Editing a nanobody against a bacterial chitosanase

The target was a bacterial chitosanase: MKKWVSILMVMLVLLTGCSAHKQGTIKTGKLRATAFALVSSAENSTTDYPKQYAYIEDIGDGRGYTGGIIGFTSRTGDMFDVVRKYVELRPHHNGLVKYLSALKAVKGTDSHQGLGQPFEQAWQKAAHDKEFIAAQNAILNRQYLNVALRYARRDQLGPLGQYIYYDALVVHGPGTTHDKTSFQGIRRSAWRLAKTPAQGGDEGKYLNAFLDARTPIMKREKAHRDLSRLKVQRRLIREKKFNLQLPLRWTMYGDKYHLTEKDVLRLEKQSE

The starting nanobody, numbered sequentially rather than by an antibody scheme, was: EVQLVESGGGLVQAGGSLRLSCVASGIKFRGHRHAWYRQPPGNERDWVATIHHSKIFYADSVKGRFTVSRDNAKNTLYLQMNSLEPEDTATYYCWDRPNMIWGQGTLVTVSS

All structures and effects on binding described here came from computational prediction, not measurement.

The first candidate changed Arg30 to Pro, Ala35 to Leu and Phe57 to Trp. Predicted binding was impaired. Binder position 30 lost its faint contact with target Gly254 and Asp255, Trp57 did not keep the phenylalanine's packing against target Ile59, and Leu35, like the alanine, only grazed target Glu57. The pose also shifted, trading some hydrogen bonds for others, so no single edit could be blamed. The starting design remained the baseline.

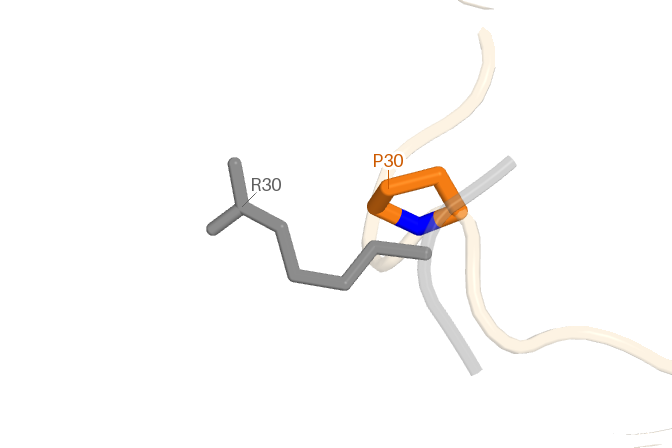
Arg30 to Pro, with the old binder laid onto the new pose and no target residue near enough to draw; close-ups show old side chains in gray, new ones in orange and target residues in blue. The close-ups each come from a single predicted structure, whose polar contacts are dashed; some don't hold up in repeat predictions, and the text doesn't count them.

Next came Pro98 to Tyr in CDR3. This was predicted to be a strongly affinity-reducing change. The proline had rested against target Asn44, Ser45 and Thr46, whereas the tyrosine version could not be placed on the target with confidence. A large aromatic ring probably did not fit so close to that stretch of chain, and the edit was dropped.

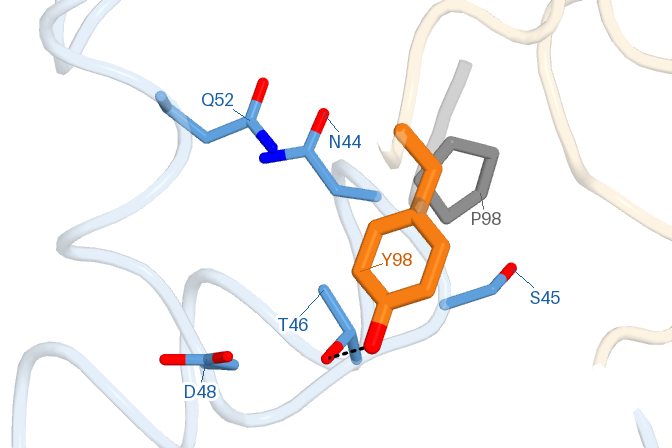
Pro98 to Tyr, with target Asn44, Ser45, Thr46, Asp48 and Gln52.

Gly31 to Asn, in CDR1, was computed to be favorable. The glycine had offered only a backbone hydrogen bond to target Ser45. Asparagine kept that bond, packed against target Tyr253, and hydrogen-bonded to the Tyr253 backbone and to Asp255. A short amide can both donate and accept hydrogen bonds, which likely suited this polar patch. The candidate became the baseline.

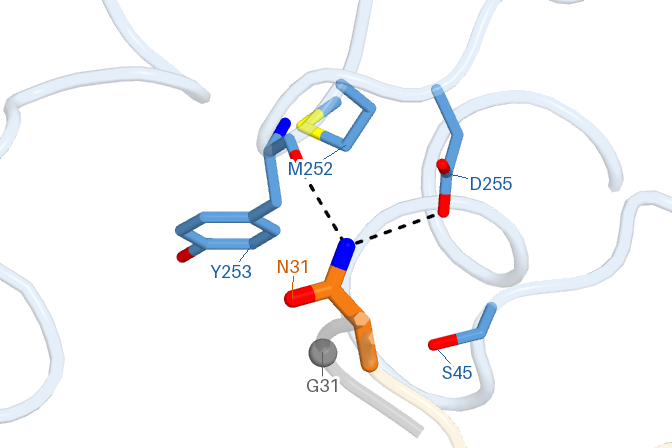
Gly31 to Asn, with target Ser45, Met252, Tyr253 and Asp255.

With Met100 changed to Leu, the binder was expected to grip the target about as tightly. Both side chains lay against target Ala54 and Tyr55, suggesting that either medium-sized hydrophobic residue could cover that surface. The baseline kept its methionine.

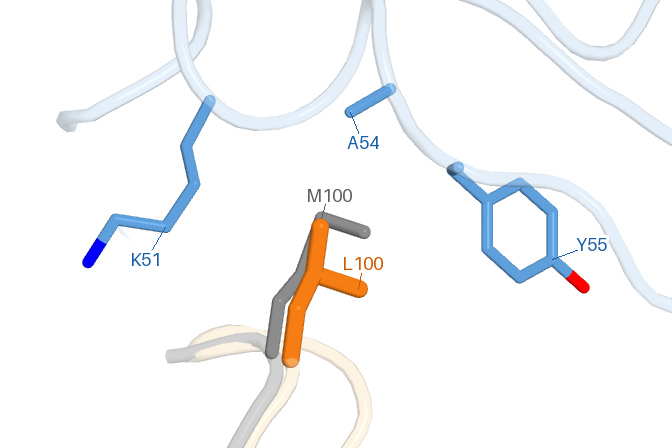
Met100 to Leu, with target Lys51, Ala54 and Tyr55.

The neighboring edit, Asn99 to Ser, compromised predicted affinity. Asparagine and serine each only brushed target Lys51, so the contacts did not explain the loss. The serine was not kept.

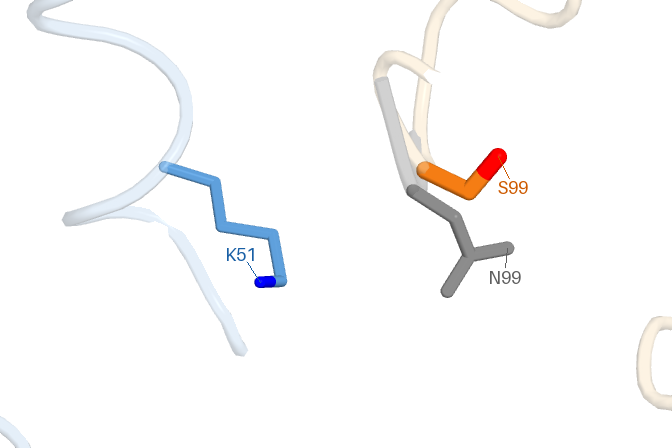
Asn99 to Ser, with target Lys51.

The next candidate combined Arg30 to Pro, Arg33 to Gln and Arg97 to Tyr. Modelled binding was severely impaired. In the baseline that carried Asn31, Arg30 formed a salt bridge with target Asp255 and a hydrogen bond to the Gly254 backbone, and proline supplied neither. Gln33 still hydrogen-bonded to target Tyr55 and added a bond to target Glu57. Tyr97 packed against target Asn44 and Tyr55 but lacked the arginine's hydrogen bonds to Asn44 and Gln52. Binder His53, Trp95 and Met100 also lost packing.

Removing so much positive charge and hydrogen bonding beside acidic target residues was a plausible cause, though the edits could not be separated. None was carried forward.

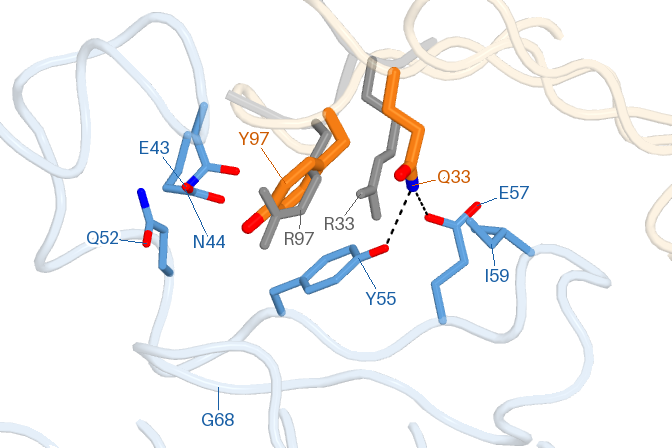
Arg97 to Tyr and Arg33 to Gln, with target residues including Asn44, Gln52, Tyr55 and Glu57.

Ala35 to Met was modelled as a change that sharply reduced affinity. The alanine had been at the edge of contact with target Glu57, and methionine left no reliable binding pose. Slight contact need not mean spare room: a longer side chain may have crowded the interface or the binder's neighboring residues. That would also fit the shifted pose in the candidate containing Leu35. Alanine stayed.

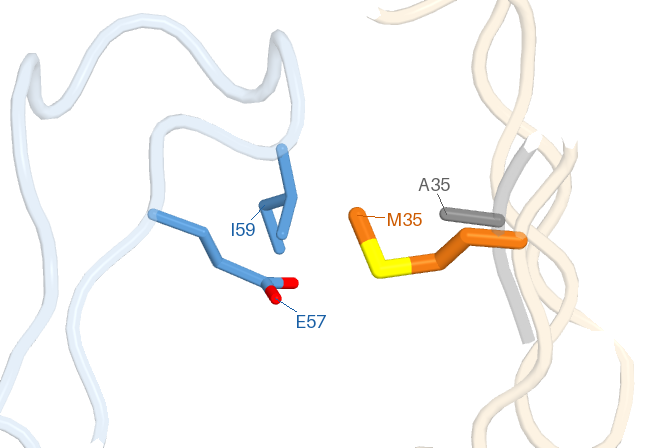
Ala35 to Met, with target Glu57 and Ile59.

Thr50 to Ile, in CDR2, came out as highly unfavorable in the prediction. Threonine had packed against target Ile59, but with isoleucine the complex could not be modelled confidently. Matching one hydrophobic residue with another was evidently not enough, perhaps because the extra bulk did not fit or the hydroxyl was needed. The baseline was unchanged.

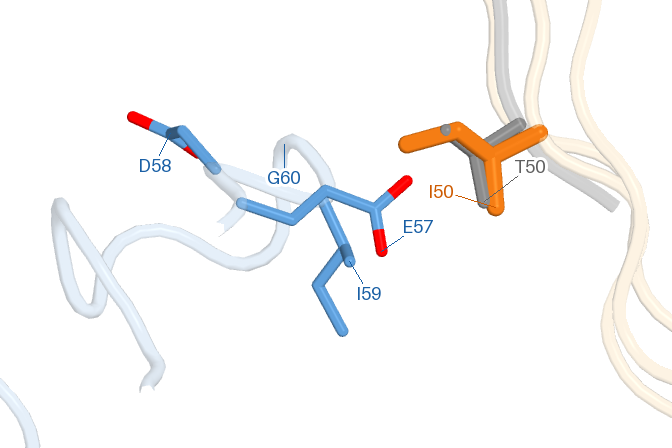
Thr50 to Ile, with target Glu57, Asp58, Ile59 and Gly60.

Changing Arg97 to Lys gave a binder predicted to grip the target more tightly. Lysine preserved the hydrogen bonds to target Asn44 and Gln52 and the packing against Tyr55, and added a backbone hydrogen bond to Gln52. Elsewhere, binder Arg33 gained a salt bridge with target Glu57, and Met100 packed against target Lys51. The slimmer side chain may have let the loop settle more closely while keeping its positive charge. Lys97 joined Asn31 in the baseline.

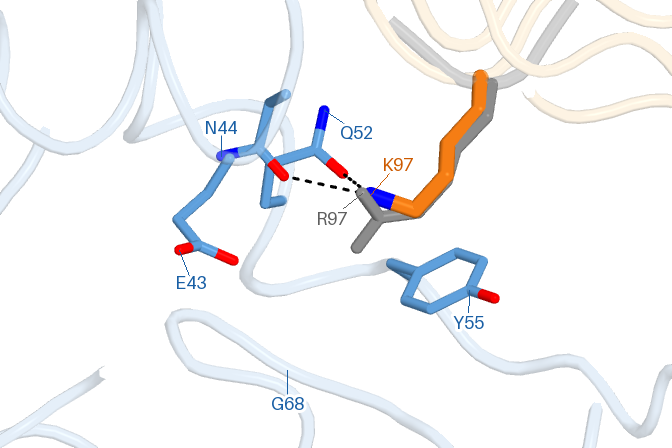
Arg97 to Lys, with target Glu43, Asn44, Gln52, Tyr55 and Gly68.

Together, Asn31 to Ser, Phe57 to Val and Asn99 to Tyr badly compromised computed affinity. Ser31 retained the backbone bond to target Ser45 but lost the bonds to Tyr253 and Asp255. Phe57 had packed against target Ile59 and Asp61, while valine hardly reached Ile59, and Tyr99 made no consistent contact. Binder Lys28, Thr50 and Lys97 lost interactions too. Giving up Asn31 probably contributed, given its earlier benefit, but its share was unknown. All three edits were discarded.

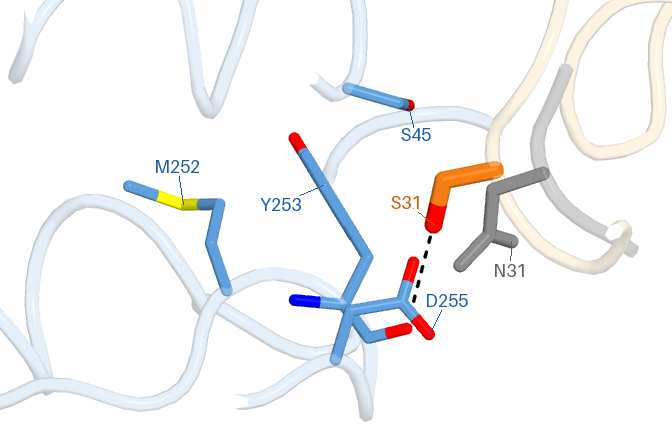
Asn31 to Ser, with target Ser45, Met252, Tyr253 and Asp255.

Arg30 to Gly was then tried alone, and predicted binding was impaired. The salt bridge to target Asp255 and the bond to the Gly254 backbone disappeared, leaving a marginal contact with Asp255. Binder Asn31 also lost its bonds to target Ser45 and Asp255, and binder Lys28 its bond to the target Lys256 backbone. This suggested that the arginine helped hold the surrounding loop in place, consistent with both weaker candidates containing Pro30. Arg30 was retained.

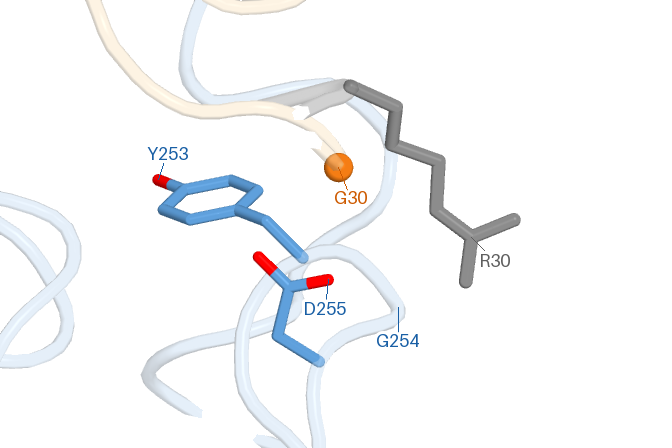
Arg30 to Gly, with target Tyr253, Gly254 and Asp255.

Pro98 to Ala was roughly affinity-neutral in the model. Alanine kept the packing against target Thr46 and the backbone bond to Gln52, but gave up packing against Asn44 and Ser45. Binder Lys28 and Asn31 also lost contacts around target Asp255, with little apparent cost. Set beside the tyrosine result, this implied that small size mattered more than the proline ring itself. The baseline kept Pro98.

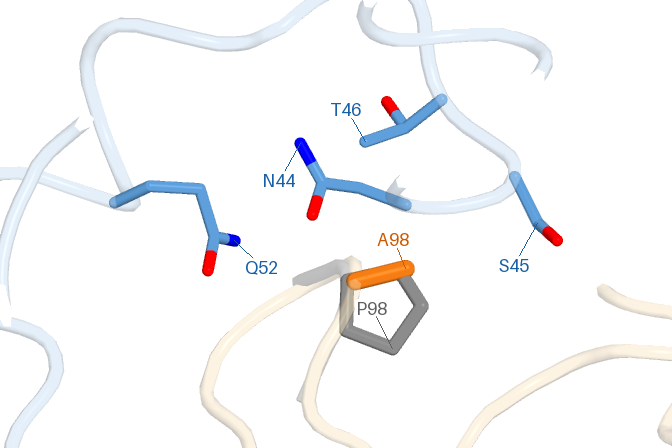
Pro98 to Ala, with target Asn44, Ser45, Thr46 and Gln52.

The combination of Phe57 to Glu, Asn99 to Leu and Met100 to Leu was predicted to be favorable. The binder's new Glu57 had no lasting target contact, giving up the packing against Ile59 and Asp61. Leu99 only skimmed target Lys51, and Leu100 covered target Lys51, Ala54 and Tyr55 as methionine had. In the framework, binder Tyr37 gained a hydrogen bond to the target Asp58 backbone, and binder Glu44 exchanged its contact with target Gln117 for packing and hydrogen bonding with His112. Binder Lys28 lost its contacts with target Asp255 and Lys256.

The edited residues' own contacts did not explain the gain. Leu100 alone had made little difference on an earlier baseline, and neither of the other edits was tested separately. All three entered the baseline together.

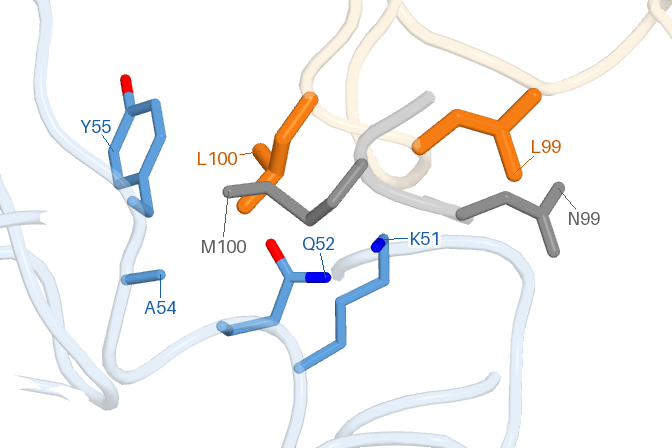
Met100 to Leu and Asn99 to Leu, with target Lys51, Gln52, Ala54 and Tyr55.

Ser54 to His, in CDR2, left the binder with about the same predicted grip. Either residue made only glancing contact with target Lys222, so this position probably lay at the rim of the interface. Serine was kept.

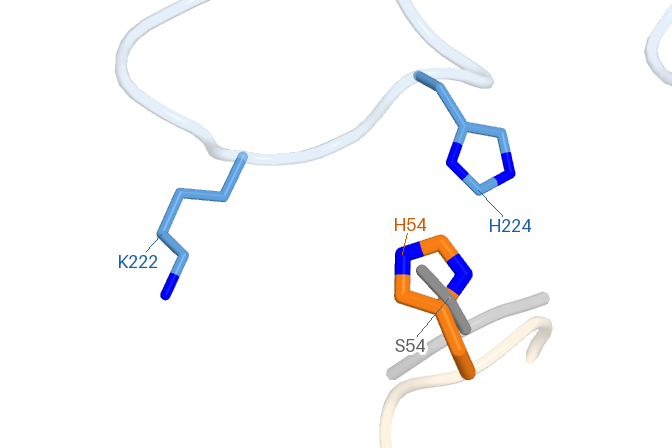
Ser54 to His, with target Lys222 and His224.

The best design overall carried Gly31 to Asn, Phe57 to Glu, Arg97 to Lys, Asn99 to Leu and Met100 to Leu. It had a confidently modelled interface and was predicted to bind far better than the start. Its sequence was: EVQLVESGGGLVQAGGSLRLSCVASGIKFRNHRHAWYRQPPGNERDWVATIHHSKIEYADSVKGRFTVSRDNAKNTLYLQMNSLEPEDTATYYCWDKPLLIWGQGTLVTVSS

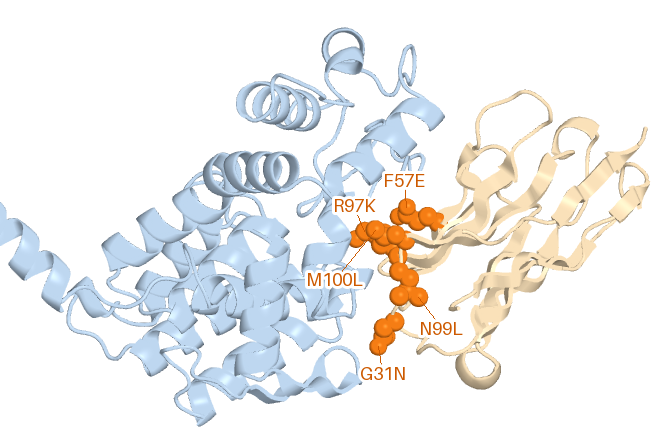
The final complex, with the target in pale blue, the binder in pale orange and the side chains that differ from the start as orange spheres.

Against this target, the predictions favored charged and polar side chains in CDR1: binder Arg30 and Asn31 facing target Tyr253 to Asp255, and Arg33 facing target Tyr55 and Glu57. In CDR3, they favored lysine at 97 for target Asn44 and Tyr55, a compact residue at 98, and leucine or methionine at 100 over target Lys51, Ala54 and Tyr55. Unedited binder residues also carried the final interface: Tyr37 and Trp95 at target Glu57, Trp47 on Ile59 and Gly60, His53 on Tyr253, Glu44 at His112, and Arg45 paired with Glu120.

The predictions argued against removing binder Arg30, adding bulk at 35, 50 or 98, or placing serine at 99. They tolerated histidine at 54, and did not require an aromatic residue at binder position 57, at least alongside Leu99 and Leu100.